Substitutions in a minibinder against a bacterial Nudix hydrolase domain-containing protein

The starting design is a 65-residue minibinder, built from strands and loops, that is modelled against a bacterial Nudix hydrolase domain-containing protein.

Target sequence: MSRTYPDRPIVGVGAVVFRGNEVLLIRRGKPPRMGDWSLPGGMQEIGETVFEAAVREVQEETGVTICDIALIDVVDSITLDDDARVQFHYTLIDVVAKWRSGEPAGGSDAMHAEFVSLDDVSKMVLWRETHRIIAKARDMLGL

Starting binder sequence: MLSLRFYYLEYYEVEDEKGREYYLYVVIDEDGNIYYLYEPKNGSQKAILVDEDGNEYEYYFSYYF

The predicted pose of the binder on its target:
Amino acid sequence: MSRTYPDRPIVGVGAVVFRGNEVLLIRRGKPPRMGDWSLPGGMQEIGETVFEAAVREVQEETGVTICDIALIDVVDSITLDDDARVQFHYTLIDVVAKWRSGEPAGGSDAMHAEFVSLDDVSKMVLWRETHRIIAKARDMLGL
Amino acid sequence: MLSLRFYYLEYYEVEDEKGREYYLYVVIDEDGNIYYLYEPKNGSQKAILVDEDGNEYEYYFSYYF
Repeated sequence: MSRTYPDRPIVGVGAVVFRGNEVLLIRRGKPPRMGDWSLPGGMQEIGETVFEAAVREVQEETGVTICDIALIDVVDSITLDDDARVQFHYTLIDVVAKWRSGEPAGGSDAMHAEFVSLDDVSKMVLWRETHRIIAKARDMLGL
Repeated sequence: MLSLRFYYLEYYEVEDEKGREYYLYVVIDEDGNIYYLYEPKNGSQKAILVDEDGNEYEYYFSYYF
């Protein structure tokens, strides 16, 4: 299935992974896309639960293992082109988790992976929904 | 490899000639370069990034993909 102009929504799963007062982020893509930081995650595979997809994507993209996984929220990601056609449509399911082991290193589609202090993250340019989801995850864990 | 990060400096609300509303951010990268980022208020992840020379780039907020 093409990711552009899809026949139906595509399910993505992402994770807010905390290690103390730090959150795991990855840098995606190659030039010319700027501001390419995001949560680790990717498409849910056939036969996977949401939690399984989160574990797999975090491991593949960063080398980090996680525990204590819980649902945060669902995010609709709908992008229109200039003709008001739906160019991208994702249903994003976000989970919160705690770091268990591993030091982050870029892998798979991620150019770089890093635990970033929550203080720095709050000042970084990220999608508004990414900020909202991280804030909600912080509230859930009392951070 | 050095990470590419932008940080918010200032924020405004603006409207274009067609009445489309944006958040206009003044943002800075780790090297000190200034940019202007127009984020649509309609929730689209497709934004417009403008450098100090006036060049416009499509900027897609990433969320996994």

Binder F6 and Y8 form backbone hydrogen bonds with target V125 and K123, respectively, and binder R5 makes a salt bridge with target E114. Binder Y23 and E39 rest against target R128. At the C-terminus, the binder's aromatic Y63, Y64 and F65 occupy a site lined by target G12, G14, L39, G41, Y90, L92 and D94. All structures and substitution effects described here are computed, not measured.

The first variant is Y7W+L37F. Binder Y7 lies against target K123 and M124, while binder L37 only grazes target V125. With both substitutions, the binder is predicted to hold the target less firmly, so the starting design remains the parent sequence, the best design so far. W7 keeps the contact with target K123 but loses M124, and F37 still only grazes V125. The larger rings seem to add no useful packing, although their effects cannot be separated.

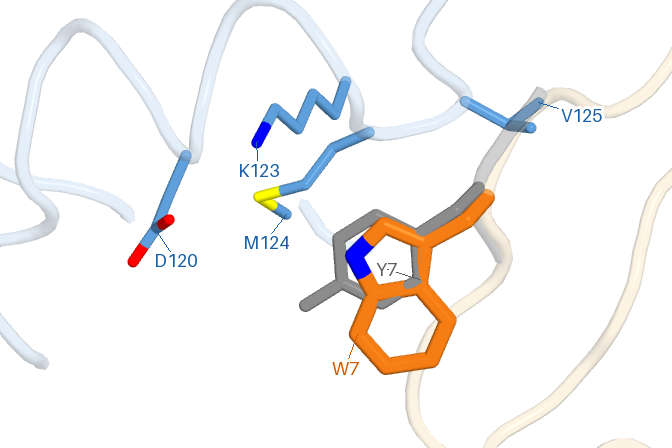
Y7W beside target K123, M124 and V125, with the old side chain in gray, the new one in orange and target residues in blue. The close-ups each come from a single predicted structure, whose polar contacts are dashed; the discussion ignores those that don't recur across predictions.

G43N replaces a binder loop glycine that brushes target W127. Following this substitution, the binder is expected to bind more tightly, and G43N is carried forward. N43 forms a backbone-to-backbone hydrogen bond with I78 in a target strand. Binder S44, Y8 and E39 gain hydrogen bonds to target T79, H131 and the R128 backbone, respectively. Replacing the flexible glycine may settle the loop against the target strand.

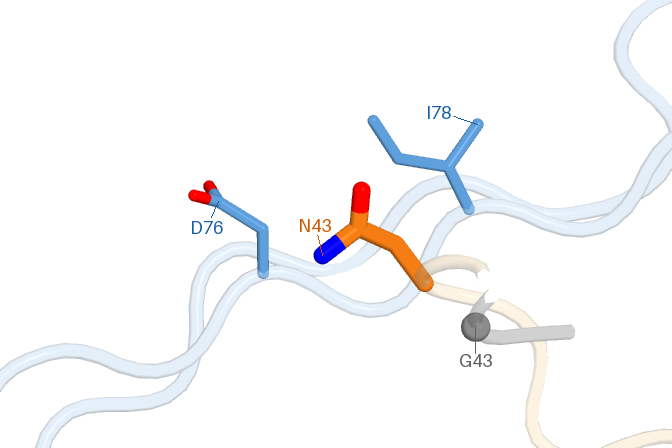
G43N beside target D76 and I78.

Y64R alters a binder tail tyrosine that sits among target G12, V13, G14, G41 and L92 and hydrogen-bonds to D94. By the model's reckoning, this variant is about as good a binder as the parent sequence, which is retained. R64 forms a salt bridge with target D94, a hydrogen bond to T130 and backbone bonds with G41 and G42. However, binder Y63 loses its packing against target L39 and L92, so the gains and losses may cancel.

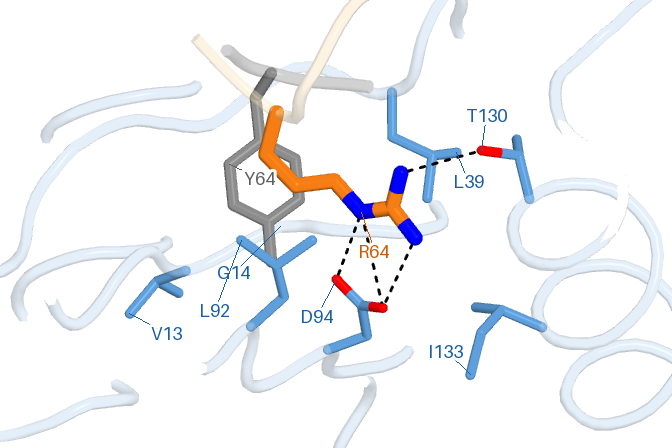
Y64R among target V13, G14, L39, L92, D94 and T130.

L4M+F65N changes both ends of the binder. In the parent sequence, L4 lightly touches target G35, and F65 packs against target R3, G12, G42, M43, Y90 and L92. The pair appears inconsequential for predicted binding and is not kept. M4 has no consistent contact, and N65 trades the ring's packing for a hydrogen bond from its backbone to target R28. The terminal ring may therefore contribute less than its extensive contacts suggest.

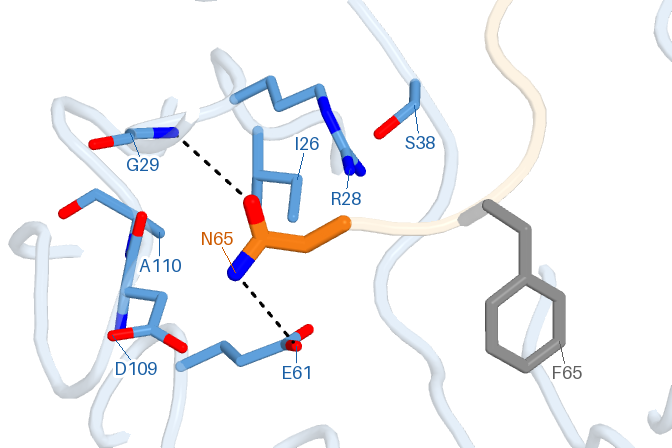
F65N near target R28, G29 and S38, with the earlier binder superposed on the new pose.

F65Q removes the same ring from its place against target M43, Y90 and L92, this time with no accompanying substitution. The modelled interface is plausibly as stable as before, and the parent sequence is unchanged. Q65 makes only glancing contact with target R28, while binder E39 gains a salt bridge with target R128. A polar amide again seems able to stand in for phenylalanine, perhaps helped by adjustments elsewhere.

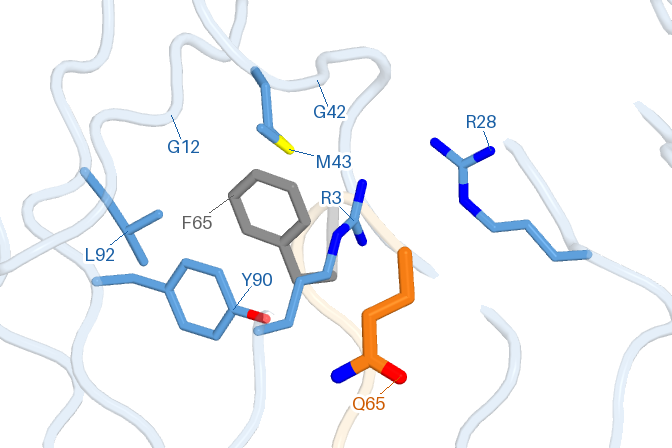
F65Q with target R28, G42, M43, Y90 and L92.

Y63L+Y64T shrinks both tyrosines of the binder tail. Y63 packs against target L39, L92, W127 and T130, Y64 lies along the target's glycine-rich surface, and both hydrogen-bond to target D94. With these substitutions, the binder is predicted to hold the target about as firmly, and neither is adopted. L63 contacts target Y90, L92 and W127, while T64 contacts V13, G14 and G41 and pairs with the G42 backbone. The bonds to D94 disappear, but those from the tail's backbone to target S38 and R28 persist, which may explain why smaller side chains suffice.

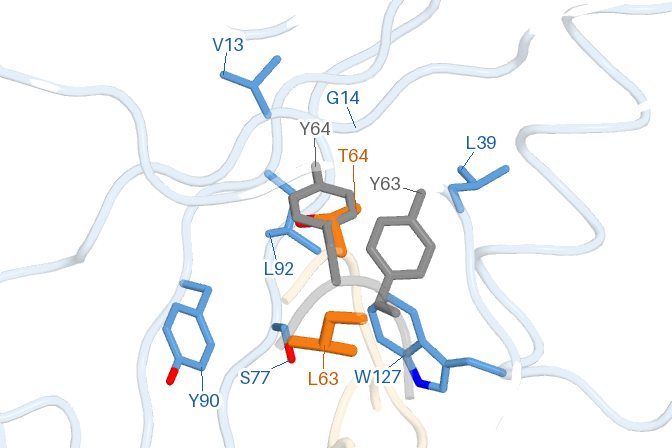
Y63L+Y64T among target V13, G14, L39, Y90, L92 and W127.

Y59E changes a residue in the binder's fifth strand that has no consistent target contact in the parent sequence. Following Y59E, the binder is expected to bind far less tightly, and the substitution is dropped. The variant cannot be placed on the target with confidence, so contacts do not explain the loss. One possibility is that tyrosine supports the binder's own sheet, whereas glutamate is charged and less inclined to form strands.

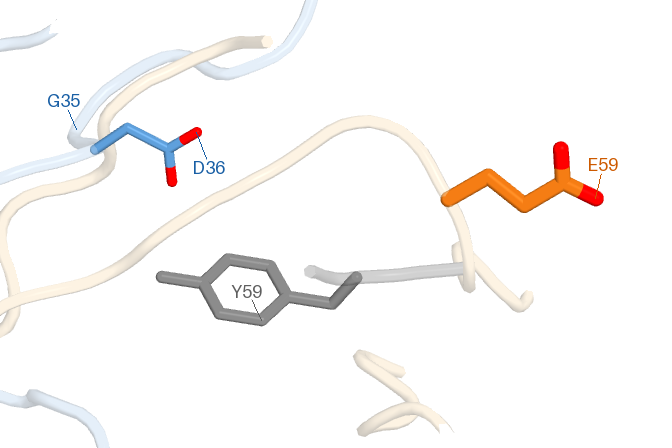
Y59E near target G35 and D36, with the variant superposed on the pose of the parent sequence.

N43L+K46L places leucine at two polar binder positions. N43 pairs with the backbone of target I78, and K46, in the fourth strand, rests on target T79. By the model's reckoning, this variant is a weaker binder than the parent sequence and is set aside. L43 keeps the backbone bond and adds packing against I78, and L46 still rests on T79. The contacts offer no clear cause, though a hydrophobic side chain may suit the loop less well than asparagine, which is common in turns.

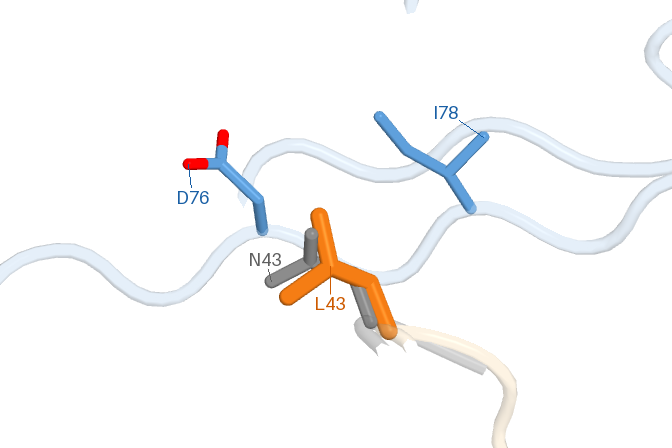
N43L beside target D76 and I78.

M1F replaces the binder's N-terminal methionine, which touches target M111. It appears to make little difference to predicted binding and is not retained. F1 finds no stable partner on the target, suggesting that the original contact is peripheral.

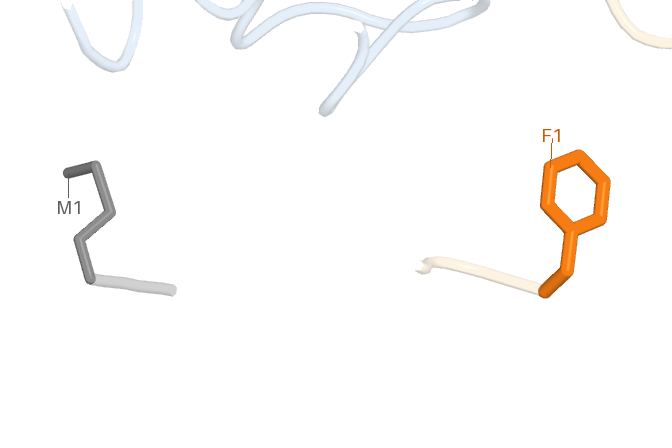
M1F, with the earlier binder superposed on the new pose and no target residue near enough to draw.

R5D reverses the charge of a binder loop residue that lies against target W37 and M124. The computed interface after R5D is plausibly as stable as before, and the parent sequence stands. D5 gives up that packing and forms a salt bridge with target R27. With both acidic E114 and basic R27 nearby, this part of the target may accommodate either charge.

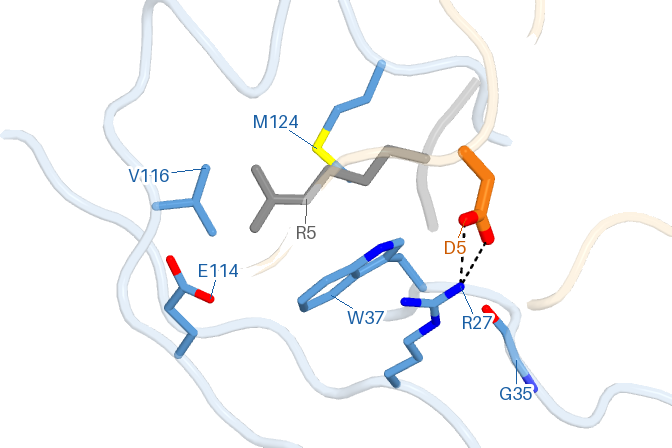
R5D with target R27, W37, E114 and M124.

E39L+Q45T alters the binder's third strand and the loop after it. E39 lies against target R128 and hydrogen-bonds to its backbone, while Q45 bonds to target S77 and touches W127. With this pair, the binder is predicted to hold the target less firmly, and both are discarded. L39 scarcely reaches R128, and T45 retains only the W127 contact. The bonds from binder N43 to target I78 and from binder Y8 to target H131 also vanish. The lost hydrogen bonding is a likely cause, but neither substitution can be singled out.

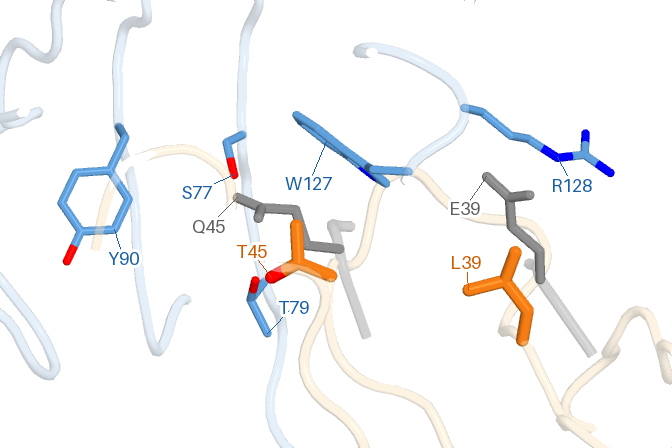
E39L+Q45T with target S77, T79, W127 and R128.

Y11E+S62G changes binder Y11, a first-strand residue without a consistent target contact, and binder S62, which precedes the aromatic tail and touches target D36. Following these substitutions, the binder is expected to bind more tightly, and both join G43N in the parent sequence. E11 forms a salt bridge with target R128, while G62 passes lightly over target D36, W37, S38, W127 and T130. The charge pairing may help, and glycine may let the tail fit more easily, but their separate contributions are unknown.

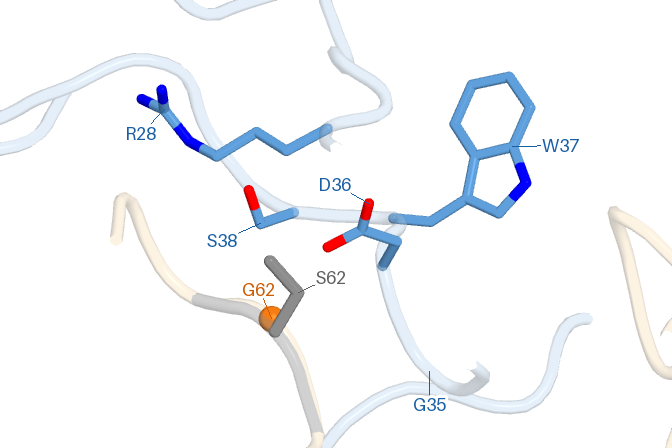
S62G beside target R28, D36, W37 and S38.

F65Q is now made in this updated parent sequence, where binder F65 contacts target G12, G42, Y90 and L92. By the model's reckoning, the variant is a stronger binder, and F65Q is carried forward. The Q65 backbone hydrogen-bonds to target R28, and the ring's packing is lost. Because the same substitution is neutral in the earlier background, its benefit seems to depend on context, perhaps on a tail made more flexible by G62. The R28 bond is an incomplete explanation, since N65 also forms it in the neutral L4M+F65N variant.

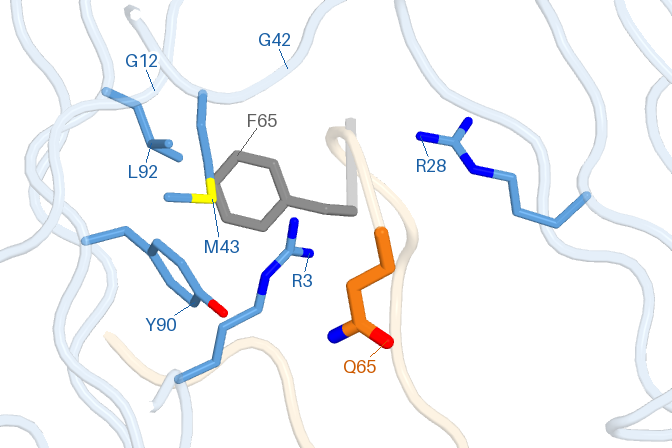
F65Q with target G12, R28, G42, Y90 and L92.

Y8F removes a hydroxyl group from the binder's first strand. Y8 pairs with the backbone of target K123, packs against K123, M124, V125 and H131, and hydrogen-bonds to H131 and the L126 backbone. Y8F appears detrimental to predicted binding, so tyrosine stays. F8 preserves the backbone pairing and the contacts with M124 and V125, but loses the bonds to L126 and H131. The hydroxyl probably helps anchor this strand in a way the ring alone cannot.

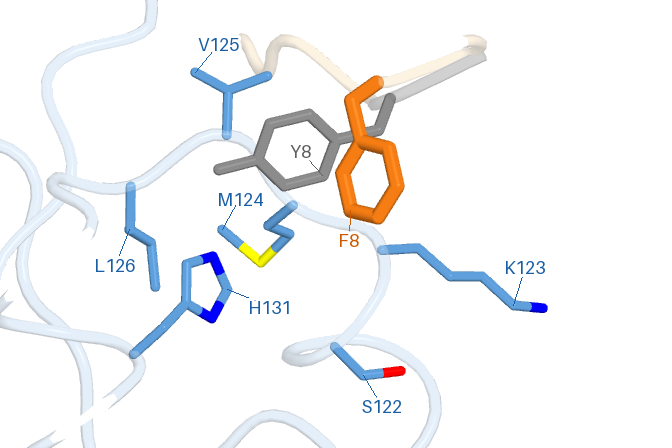
Y8F among target K123, M124, V125, L126 and H131.

G62P replaces the binder glycine whose backbone now hydrogen-bonds to target D36. The modelled interface after G62P is plausibly less stable, and glycine is retained. P62 packs against target D36 and S38 but does not make that hydrogen bond. Proline lacks a backbone amide hydrogen and restricts the chain's geometry, either of which could hinder the tail's approach.

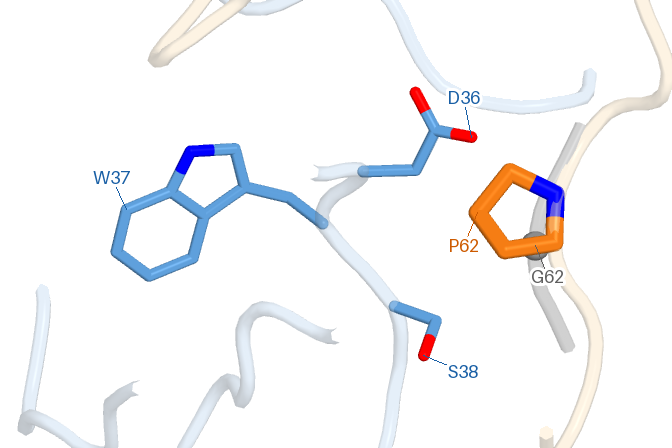
G62P beside target D36, W37 and S38.

K46L, made on its own, replaces the binder lysine resting on target T79. With K46L, the binder is predicted to hold the target about as firmly, and the parent sequence is kept. L46 also rests on T79, suggesting that this contact needs no positive charge. The result points to N43L as the likelier liability in N43L+K46L, although the two backgrounds differ.

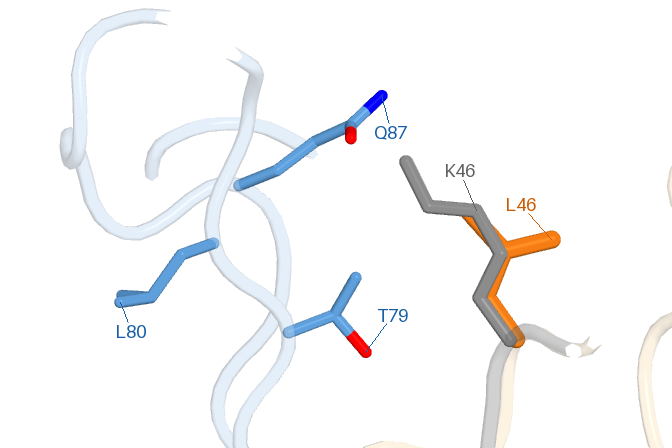
K46L beside target T79, L80 and Q87.

The best design overall is Y11E+G43N+S62G+F65Q. It is predicted to bind far better than the starting design, and its interface is modelled with confidence.

Final binder sequence: MLSLRFYYLEEYEVEDEKGREYYLYVVIDEDGNIYYLYEPKNNSQKAILVDEDGNEYEYYFGYYQ

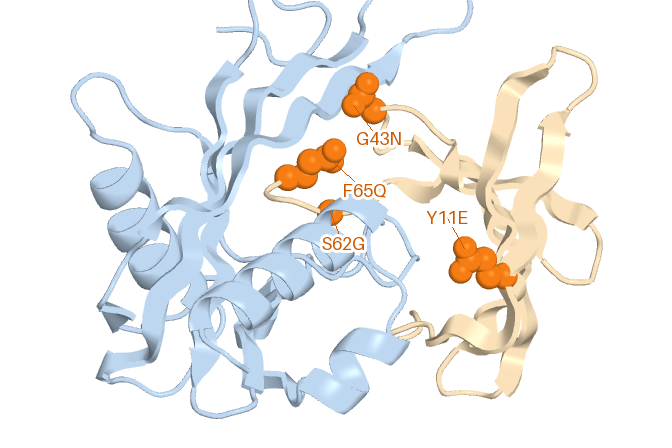
The whole final complex, with the target in pale blue, the binder in pale orange and side chains that differ from the starting design as orange spheres.

The predictions favor a binder that pairs its backbone with the target and supports that pairing with polar side chains. Binder F6 and Y8 follow target K123 to L126, and position 8 does better as tyrosine, which bonds to target L126 and H131, than as phenylalanine. Binder N43 and S44 pair with target I78, with asparagine preferred to glycine, and probably to leucine, at position 43. The favored design also presents E11 and E39 to target R128 and Q45 to target S77, although these binder positions are tested only in double substitutions.

In the binder tail, the predictions favor glycine over proline at position 62 and, alongside E11 and G62, glutamine over phenylalanine at position 65. Binder Y63 and Y64 fill the site around target L92, but leucine with threonine, or arginine at 64, is tolerated. Binder positions 1, 5 and 46 also accept the replacements tried. The predictions argue against enlarging binder positions 7 and 37 together, against giving up the hydrogen bonds of E39 and Q45 together, and most strongly against glutamate in place of Y59, which rests on target M34 in the final complex.